Biochemist: The target is a DUF2780 domain-containing protein from Verrucomicrobiota: MKTITRLLSTLALCALTIHTAQAFDLGKYTNKANEAISGGSTGSSQLLSLGTNLLKSFQGNEQATNAAKGLIKSFNAEHDLGVFNYYDQIKAAGLKPSQVQTWNDVKNPLSAIILERNFDFKESGLSDLVSKASGALQNNDSTSASNYLGQLKDAASLTSGQQLLLQKIQSNLFPVK

The starting minibinder is: QSRRRRAIAFFFRMLEAALDEFEEEAEERGDDEDDDDDFEEFIDRVLEEFQAFLDRAGEARDQ

Predicted structure:
């Protein structure tokens, strides 16, 4: 059996799995997909394709591709400090200019998700700071994100794990050359 | 935000599953999984399936 034939069968099974799960989740993903398509927002569509955009751009760079694969697996496993280790490997991979641009487009939106899933506060003021920091990260507004993250660090009683995650998010805020 | 996070997580899980299958098939053949031609074709197919999924979701909205 040829590799391409097996890959197409795998993708068909993934699509069938999605369709089967869609009997129970379709409304959630249909609405989000429709907003990305029908609303004309390219930003929403780009956010849904973060992983594939990264892999497509990194083609031909073996170190960057391997790091991106590791990033995807760690992200899904919610091993968030591990994700930042792959951030370091991507930066060290000798990216060409188009790959640097893709990485600078993707890293802060990914960090926004990590922030949201690790900083869940009941206090509305702290919850609002997390939301503002996440929004700034999603928009690649590194300056605003830095300000909101600093306010969060000062105002909240953070665990040592949260402090380290914040430090990792902050150290990756600004564009790499 | 909750909806966006879940959508991105869903696509990341799909991509991981596809990557795992690609790597498993490459190992069964003894090929280098980083063969540029095979990997490029794989990524193009994944992107096509993601776009097809988005298109079907848009059509379902019209119903």
């Amino acid at each position: 059996m040829k590799t391409i034939t097996r890959l197409l069968s795998t993708l068909a099974l993934c699509a069938l799995t999605i369709h089967t799960a869609q009997a129970f989740d379709l409304g959630k993903y249909t609405n989000k997909a429709n907003e990305a398509i029908s609303g004309g927002s390219t930003g929403s569509s780009q956010l849904l394709s973060l992983g594939t955009n990264l892999l497509k751009s990194f083609q031909g760079n073996e170190q960057a591709t391997n790091a991106a694969k590791g990033l995807i697996k760690s992200f899904n496993a919610e091993h968030d400090l591990g994700v930042f280790n792959y951030y370091d490997q991507i930066k060290a991979a000798g990216l060409k200019p188009s790959q640097v641009q893709t990485w600078n487009d993707v890293k802060n939106p990914l960090s926004a998700i990590i922030l949201e899933r690790n900083f869940d506060f009941k206090e509305s003021g702290l919850s609002d700071l997390v939301s503002k920091a996440s929004g700034a990260l999603q928009n690649n507004d590194s300056t605003s994100a830095s300000n909101y993250l600093g306010q969060l660090k000062d105002a909240a009683s953070l665990t040592s794990g949260q402090q380290l995650l914040l430090q990792k998010i902050q150290s990756n805020l600004f564009p790499v050359k | 935000q909750s909806r966006r996070r879940r959508a991105i997580a869903f696509f990341f899980r799909m991509l991981e599953a596809a990557l795992d299958e690609f790597e498993e098939e490459a190992e069964e053949r003894g090929d280098d999984e980083d063969d540029d031609d095979d990997f490029e074709e794989f990524i193009d197919r994944v992107l096509e399936e993601f776009q097809a999924f988005l298109d079907r979701a848009g059509e379902a909205r019209d119903q």

All structures and binding changes here are computed predictions, not measurements.

What happens with binder glutamate 16 to tyrosine?

Structural biologist: The predicted effect is negative. Glu16, in the first helix, lies against target Lys73 and hydrogen-bonds to Asn76. Tyrosine removes a negative charge beside that lysine, a plausible cost, but the variant cannot be placed reliably.

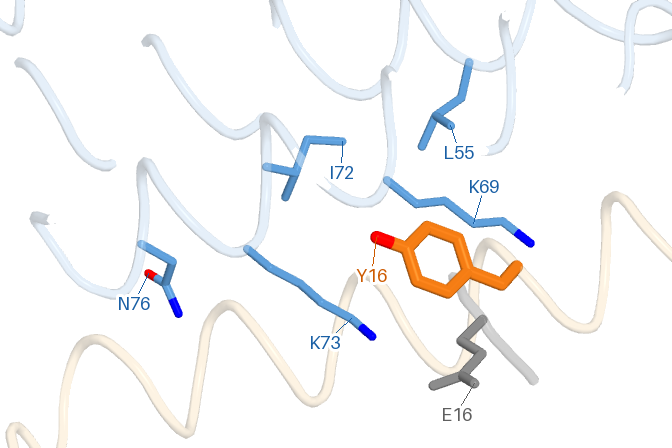
Glutamate 16 to tyrosine near target Lys73 and Asn76, with the old side chain gray, the new one orange and target residues blue. Here and below, any dashes link polar atoms that lie close in one sampled model; some don't hold up in repeat predictions, and the text doesn't count them.

Biochemist: And alanine 9 to glutamine with leucine 15 to tryptophan?

Structural biologist: That is expected to hurt badly. Ala9 only grazes target Asn76, while Leu15 nestles against Gly51, Thr52, Leu55 and Ile72. Tryptophan may be too bulky there, though the placement is uncertain and neither mutation is isolated.

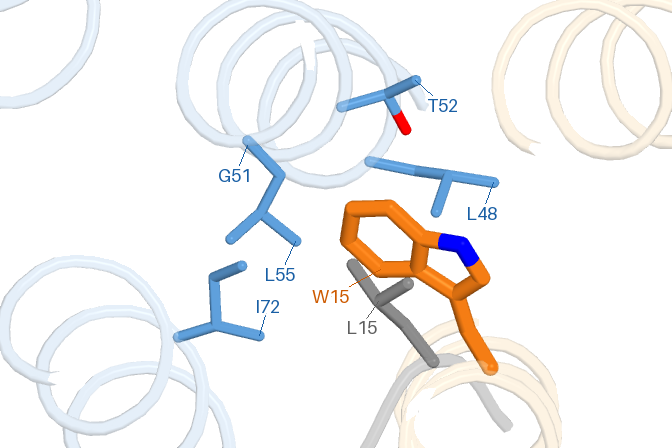
Leucine 15 to tryptophan near target Gly51, Thr52, Leu55 and Ile72.

Biochemist: Glutamate 40 to asparagine, in the second helix?

Structural biologist: It is predicted to weaken binding sharply. Glu40 rests against target Gln59. Asparagine is shorter and neutral, but that modest contact hardly explains so large a loss, and no dependable arrangement emerges.

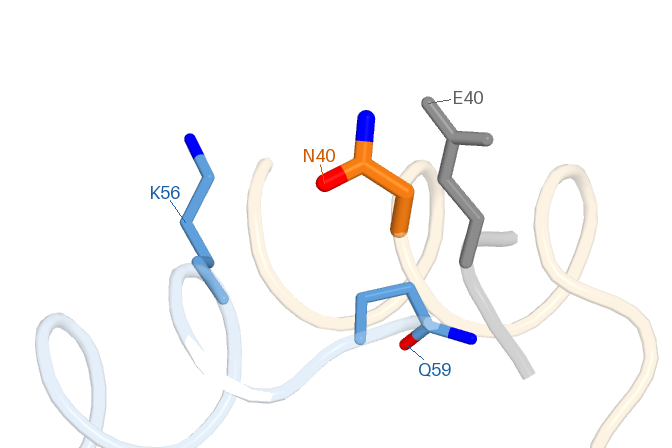
Glutamate 40 to asparagine beside target Lys56 and Gln59.

Biochemist: What about arginine 4 to lysine?

Structural biologist: The predicted effect is strongly negative. Arg4 touches target Leu47 and hydrogen-bonds to Gln138. Lysine's contacts are unresolved, but it keeps the charge, so arginine's reach or hydrogen bonding may matter.

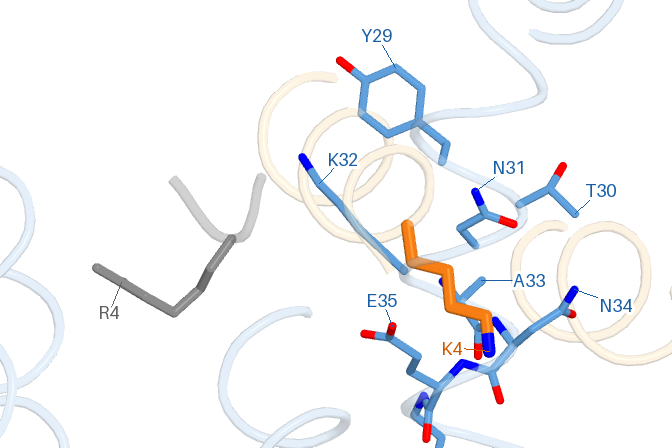
Arginine 4 to lysine, laid onto the earlier pose, with target Tyr29 through Ala36.

Biochemist: Glutamate 16 to leucine plus aspartate 55 to serine?

Structural biologist: The pair is predicted to be very harmful. Asp55 has no lasting target partner, whereas leucine cannot reproduce Glu16's hydrogen bond to target Asn76. That echoes the tyrosine result, although the binding geometry is unclear and the serine could contribute.

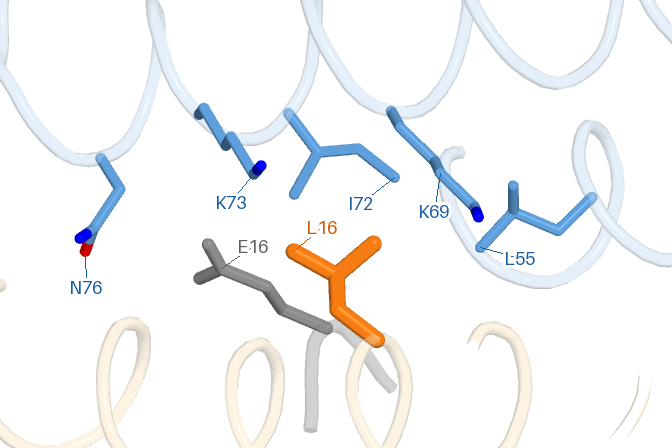
Glutamate 16 to leucine near target Lys73 and Asn76.

Biochemist: How about phenylalanine 12 to glycine with aspartate 44 to leucine?

Structural biologist: They are expected to hurt greatly, leaving no trustworthy complex. Phe12 fills a largely hydrophobic pocket of target Leu50, Gly51, Ile72, Phe75 and Leu110, and Asp44 forms a salt bridge with Lys56. Glycine removes the ring and tends to destabilize helices, while leucine removes the charge. Either could be responsible.

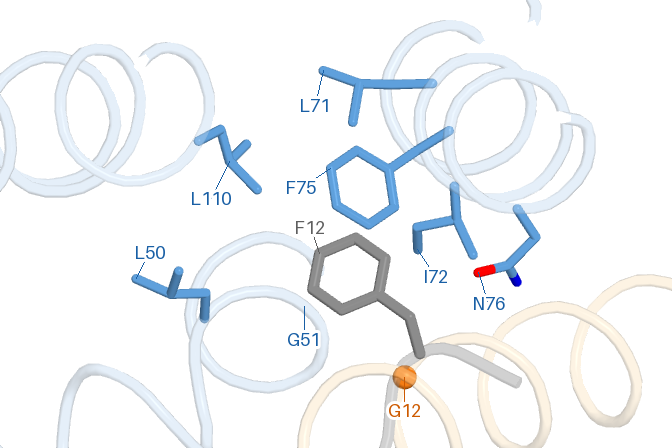
Phenylalanine 12 to glycine, laid onto the earlier pose, among target Leu50, Ile72, Phe75 and Leu110.

Biochemist: Arginine 5 to lysine and alanine 57 to leucine?

Structural biologist: Together they are predicted to weaken binding substantially. Arg5 leans on target Ile113, and Ala57's backbone hydrogen-bonds to Asn34. Leucine might crowd that close approach, but the variant's position is too uncertain to tell.

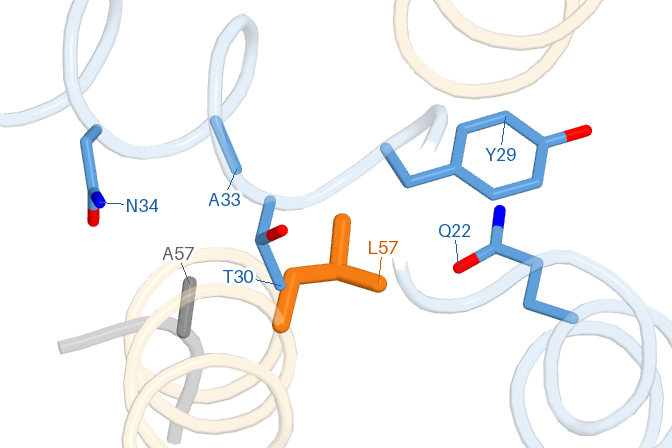
Alanine 57 to leucine near target Tyr29, Ala33 and Asn34.

Biochemist: Suppose arginine 5 to lysine comes with arginine 4 to glutamate?

Structural biologist: That is predicted to be harmful. It replaces the arginines facing target Ile113, Leu47 and Gln138 and reverses a charge. With no credible placement, nothing explains why the loss is smaller than with Lys4 alone.

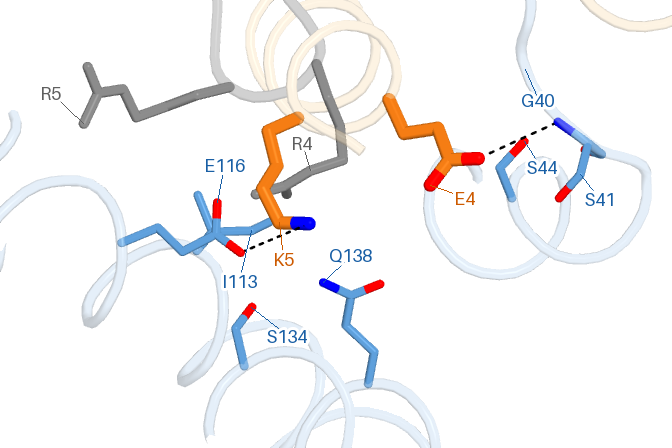
Arginine 4 to glutamate and arginine 5 to lysine near target Ile113, Glu116 and Gln138.

Biochemist: Alanine 9 to serine with phenylalanine 39 to tyrosine?

Structural biologist: The predicted effect is positive, and this becomes the reference. Ser9 brushes target Phe75 as well as Asn76. The ring at 39 trades target Thr65 and Lys69 for Gln59, a polar neighbor that may suit tyrosine. Binder Leu54 also gains target Ser45 and Leu48, while binder Arg61 loses a hydrogen bond to Ser38. The mutations' shares cannot be separated.

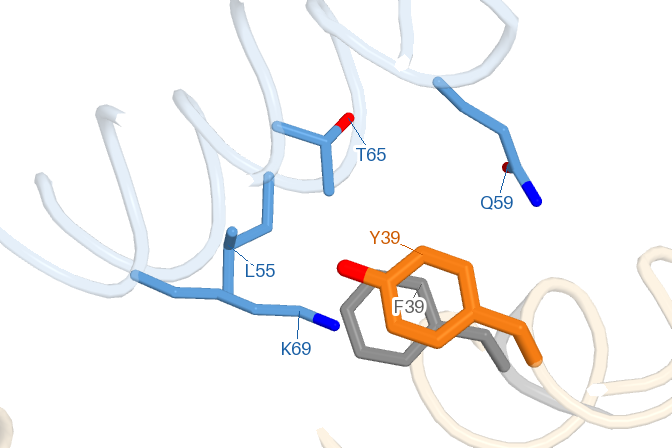
Phenylalanine 39 to tyrosine near target Gln59, Thr65 and Lys69.

Biochemist: What does methionine 14 to tyrosine do?

Structural biologist: It is predicted to strengthen binding and joins the reference. In this first-helix position methionine touches target Leu11, and tyrosine reaches Thr10 too. Nearby, binder Phe10 gains target Leu11 and Cys14. The broad ring may cover this helix better, outweighing lost polar links to target Thr3 and Arg6.

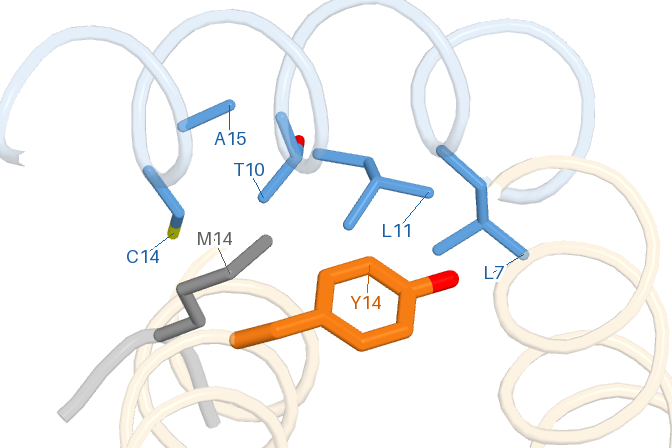
Methionine 14 to tyrosine beside target Thr10 and Leu11.

Biochemist: Arginine 5 to phenylalanine with glutamate 40 to serine?

Structural biologist: That is predicted to be harmless but no gain, so the reference stays. Phe5 gives up the salt bridge Arg5 now makes with target Glu116, yet spreads over Ala112, Ile113, Glu116 and Gln138, perhaps compensating. Ser40 skims target Lys56 and Gln59 just as Glu40 does, so glutamate is not essential in this setting.

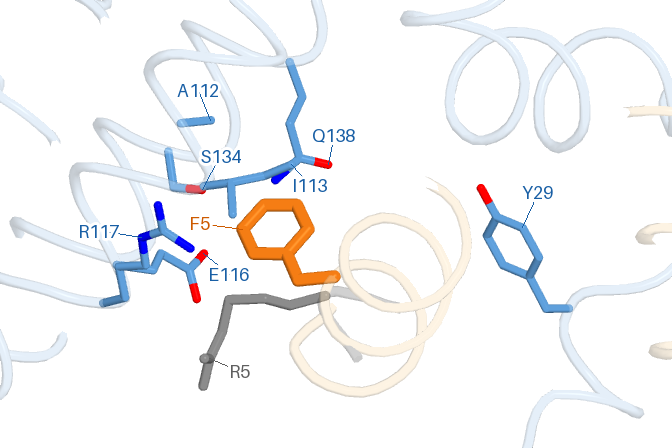
Arginine 5 to phenylalanine near target Ala112, Ile113, Glu116 and Gln138.

Biochemist: And leucine 19 to isoleucine?

Structural biologist: It is expected to hurt. Both side chains meet target Leu55 and Lys69 from the first helix, but binder Phe12 loses touch with target Leu50. Isoleucine branches closer to the backbone and may subtly alter how this reference sits.

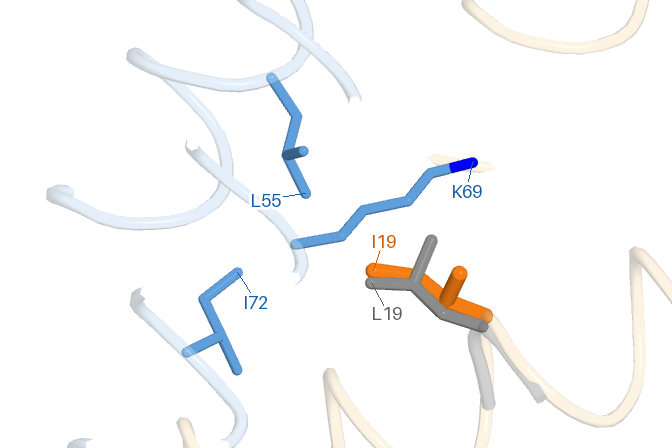
Leucine 19 to isoleucine beside target Leu55 and Lys69.

Biochemist: How does arginine 4 to serine fare?

Structural biologist: It is predicted to weaken binding. In this reference Arg4 contacts target Leu47 and forms a salt bridge with Glu116. Serine loses both and only grazes Ala36, again suggesting that arginine's long, charged side chain is useful.

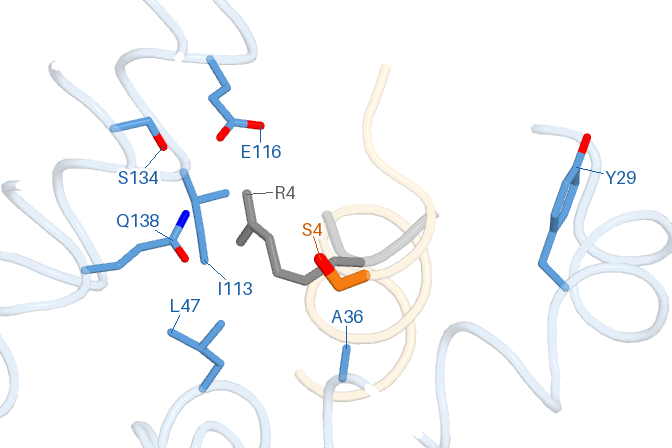
Arginine 4 to serine with target Ala36, Leu47 and Glu116.

Biochemist: What about leucine 19 to isoleucine together with phenylalanine 50 to glutamate?

Structural biologist: This is predicted to be helpful, and both mutations enter the reference. In the second helix, Phe50 lies against target Leu11 and Leu48, whereas Glu50 hydrogen-bonds to Ser49 and Thr52. Ile19 keeps target Leu55 but leaves Lys69. The binder shifts, bringing its Ile8 to target Leu50 and its Phe12 to Leu71, while its Arg4 loses Leu47 and Glu116. Since Ile19 alone is expected to hurt, Glu50 appears to drive the gain, probably by pairing with those hydroxyls.

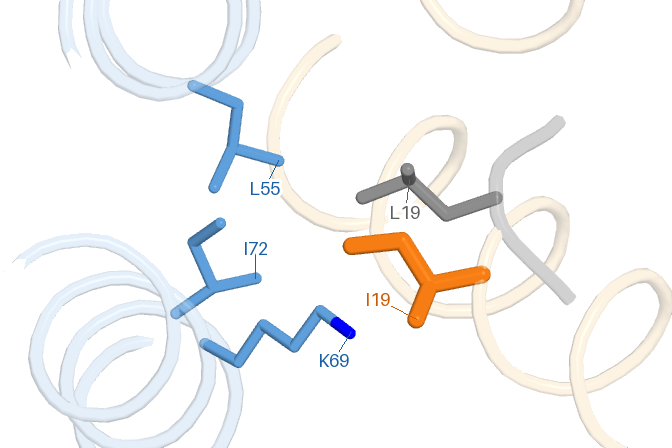
Leucine 19 to isoleucine near target Leu55, Lys69 and Ile72.

Biochemist: Phenylalanine 12 to tryptophan?

Structural biologist: The predicted effect is negative. Tryptophan touches the same pocket residues and keeps the backbone hydrogen bond to target Asn76. However, the binder moves, separating its Ala7 and Ile8 from target Leu48 and Leu50, respectively. The pocket seems sized for phenylalanine.

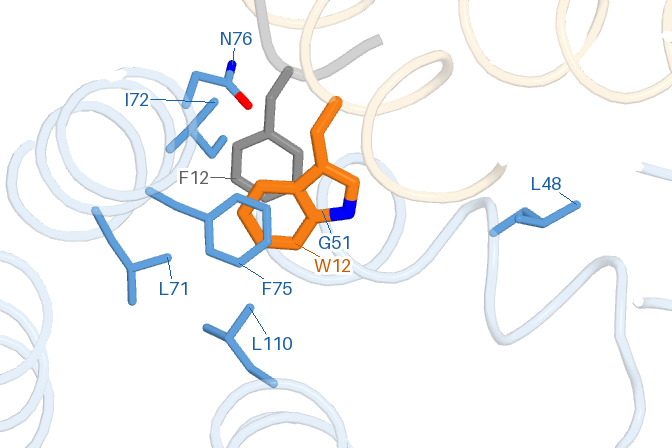
Phenylalanine 12 to tryptophan among target Leu71, Ile72, Phe75 and Leu110.

Biochemist: Isoleucine 43 to tryptophan with phenylalanine 53 to tyrosine?

Structural biologist: These second-helix mutations are expected to hurt. Trp43 retains target Leu55 and Lys56 and adds a hydrogen bond to Gln59. But Phe53 sits against target Ile18 and Leu26, while Tyr53 only skims Leu11 and Leu26. As the binder shifts, its Phe12 loses target Leu71 and its Ile19 loses Leu55. Lost hydrophobic contact may outweigh the new bond, with either mutation the possible cause.

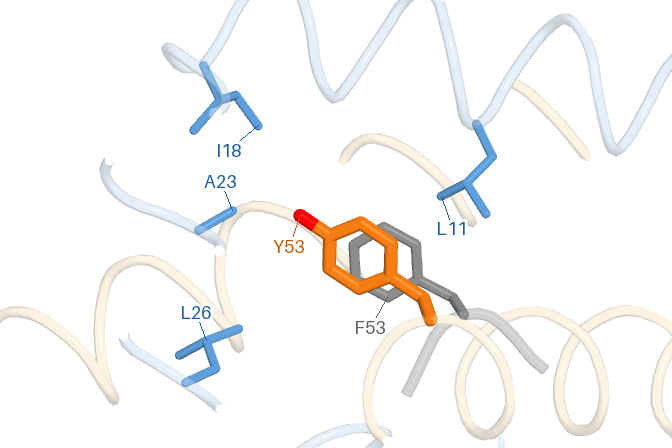
Phenylalanine 53 to tyrosine near target Leu11, Ile18 and Leu26.

Biochemist: And aspartate 32 to threonine?

Structural biologist: The predicted effect is neutral, so it is not kept. The binder repositions, but neither side chain at this loop position steadily engages the target.

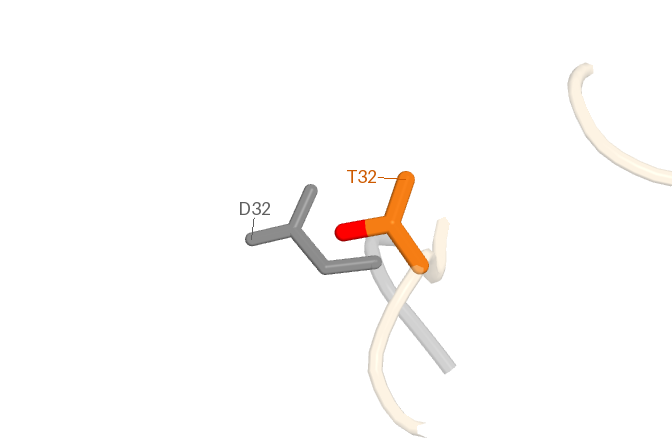
Aspartate 32 to threonine, with the old binder laid onto the new pose and no target residue close enough to draw.

Biochemist: Which design comes out best overall?

Structural biologist: The one carrying Ser9, Tyr14, Ile19, Tyr39 and Glu50, with a confidently modelled interface and far better predicted binding than the start: QSRRRRAISFFFRYLEAAIDEFEEEAEERGDDEDDDDDYEEFIDRVLEEEQAFLDRAGEARDQ

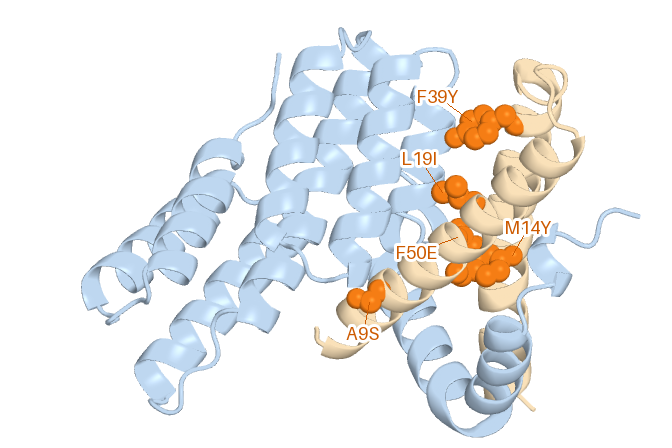
The final complex, with the target pale blue, the binder pale orange and side chains that differ from the start as orange spheres.

Biochemist: What does this target want from a binder?

Structural biologist: The predictions favor a snug hydrophobic center: binder Phe12 in the pocket around target Leu50, Ile72, Phe75 and Leu110, flanked by binder Ile8 and Leu15, with binder Ile19 and Ile43 covering target Leu55. Binder Tyr14 and Phe53 offer rings to target Leu11 and Ile18, respectively.

Around that center they favor polar partners: binder Glu50 for target Ser49 and Thr52, Glu16 for Lys73 and Asn76, and Arg4 near Gln138. Binder Asp20, Glu23 and Asp44 pair with target Lys73, Lys69 and Lys56, though none is tested alone. Binder Ser9 and Tyr39 are favored as a pair.

They argue against replacing binder Arg4 or Glu16, enlarging Phe12, or using asparagine at 40. Tryptophan at 15 or 43 is also suspect, though each appears only alongside another mutation.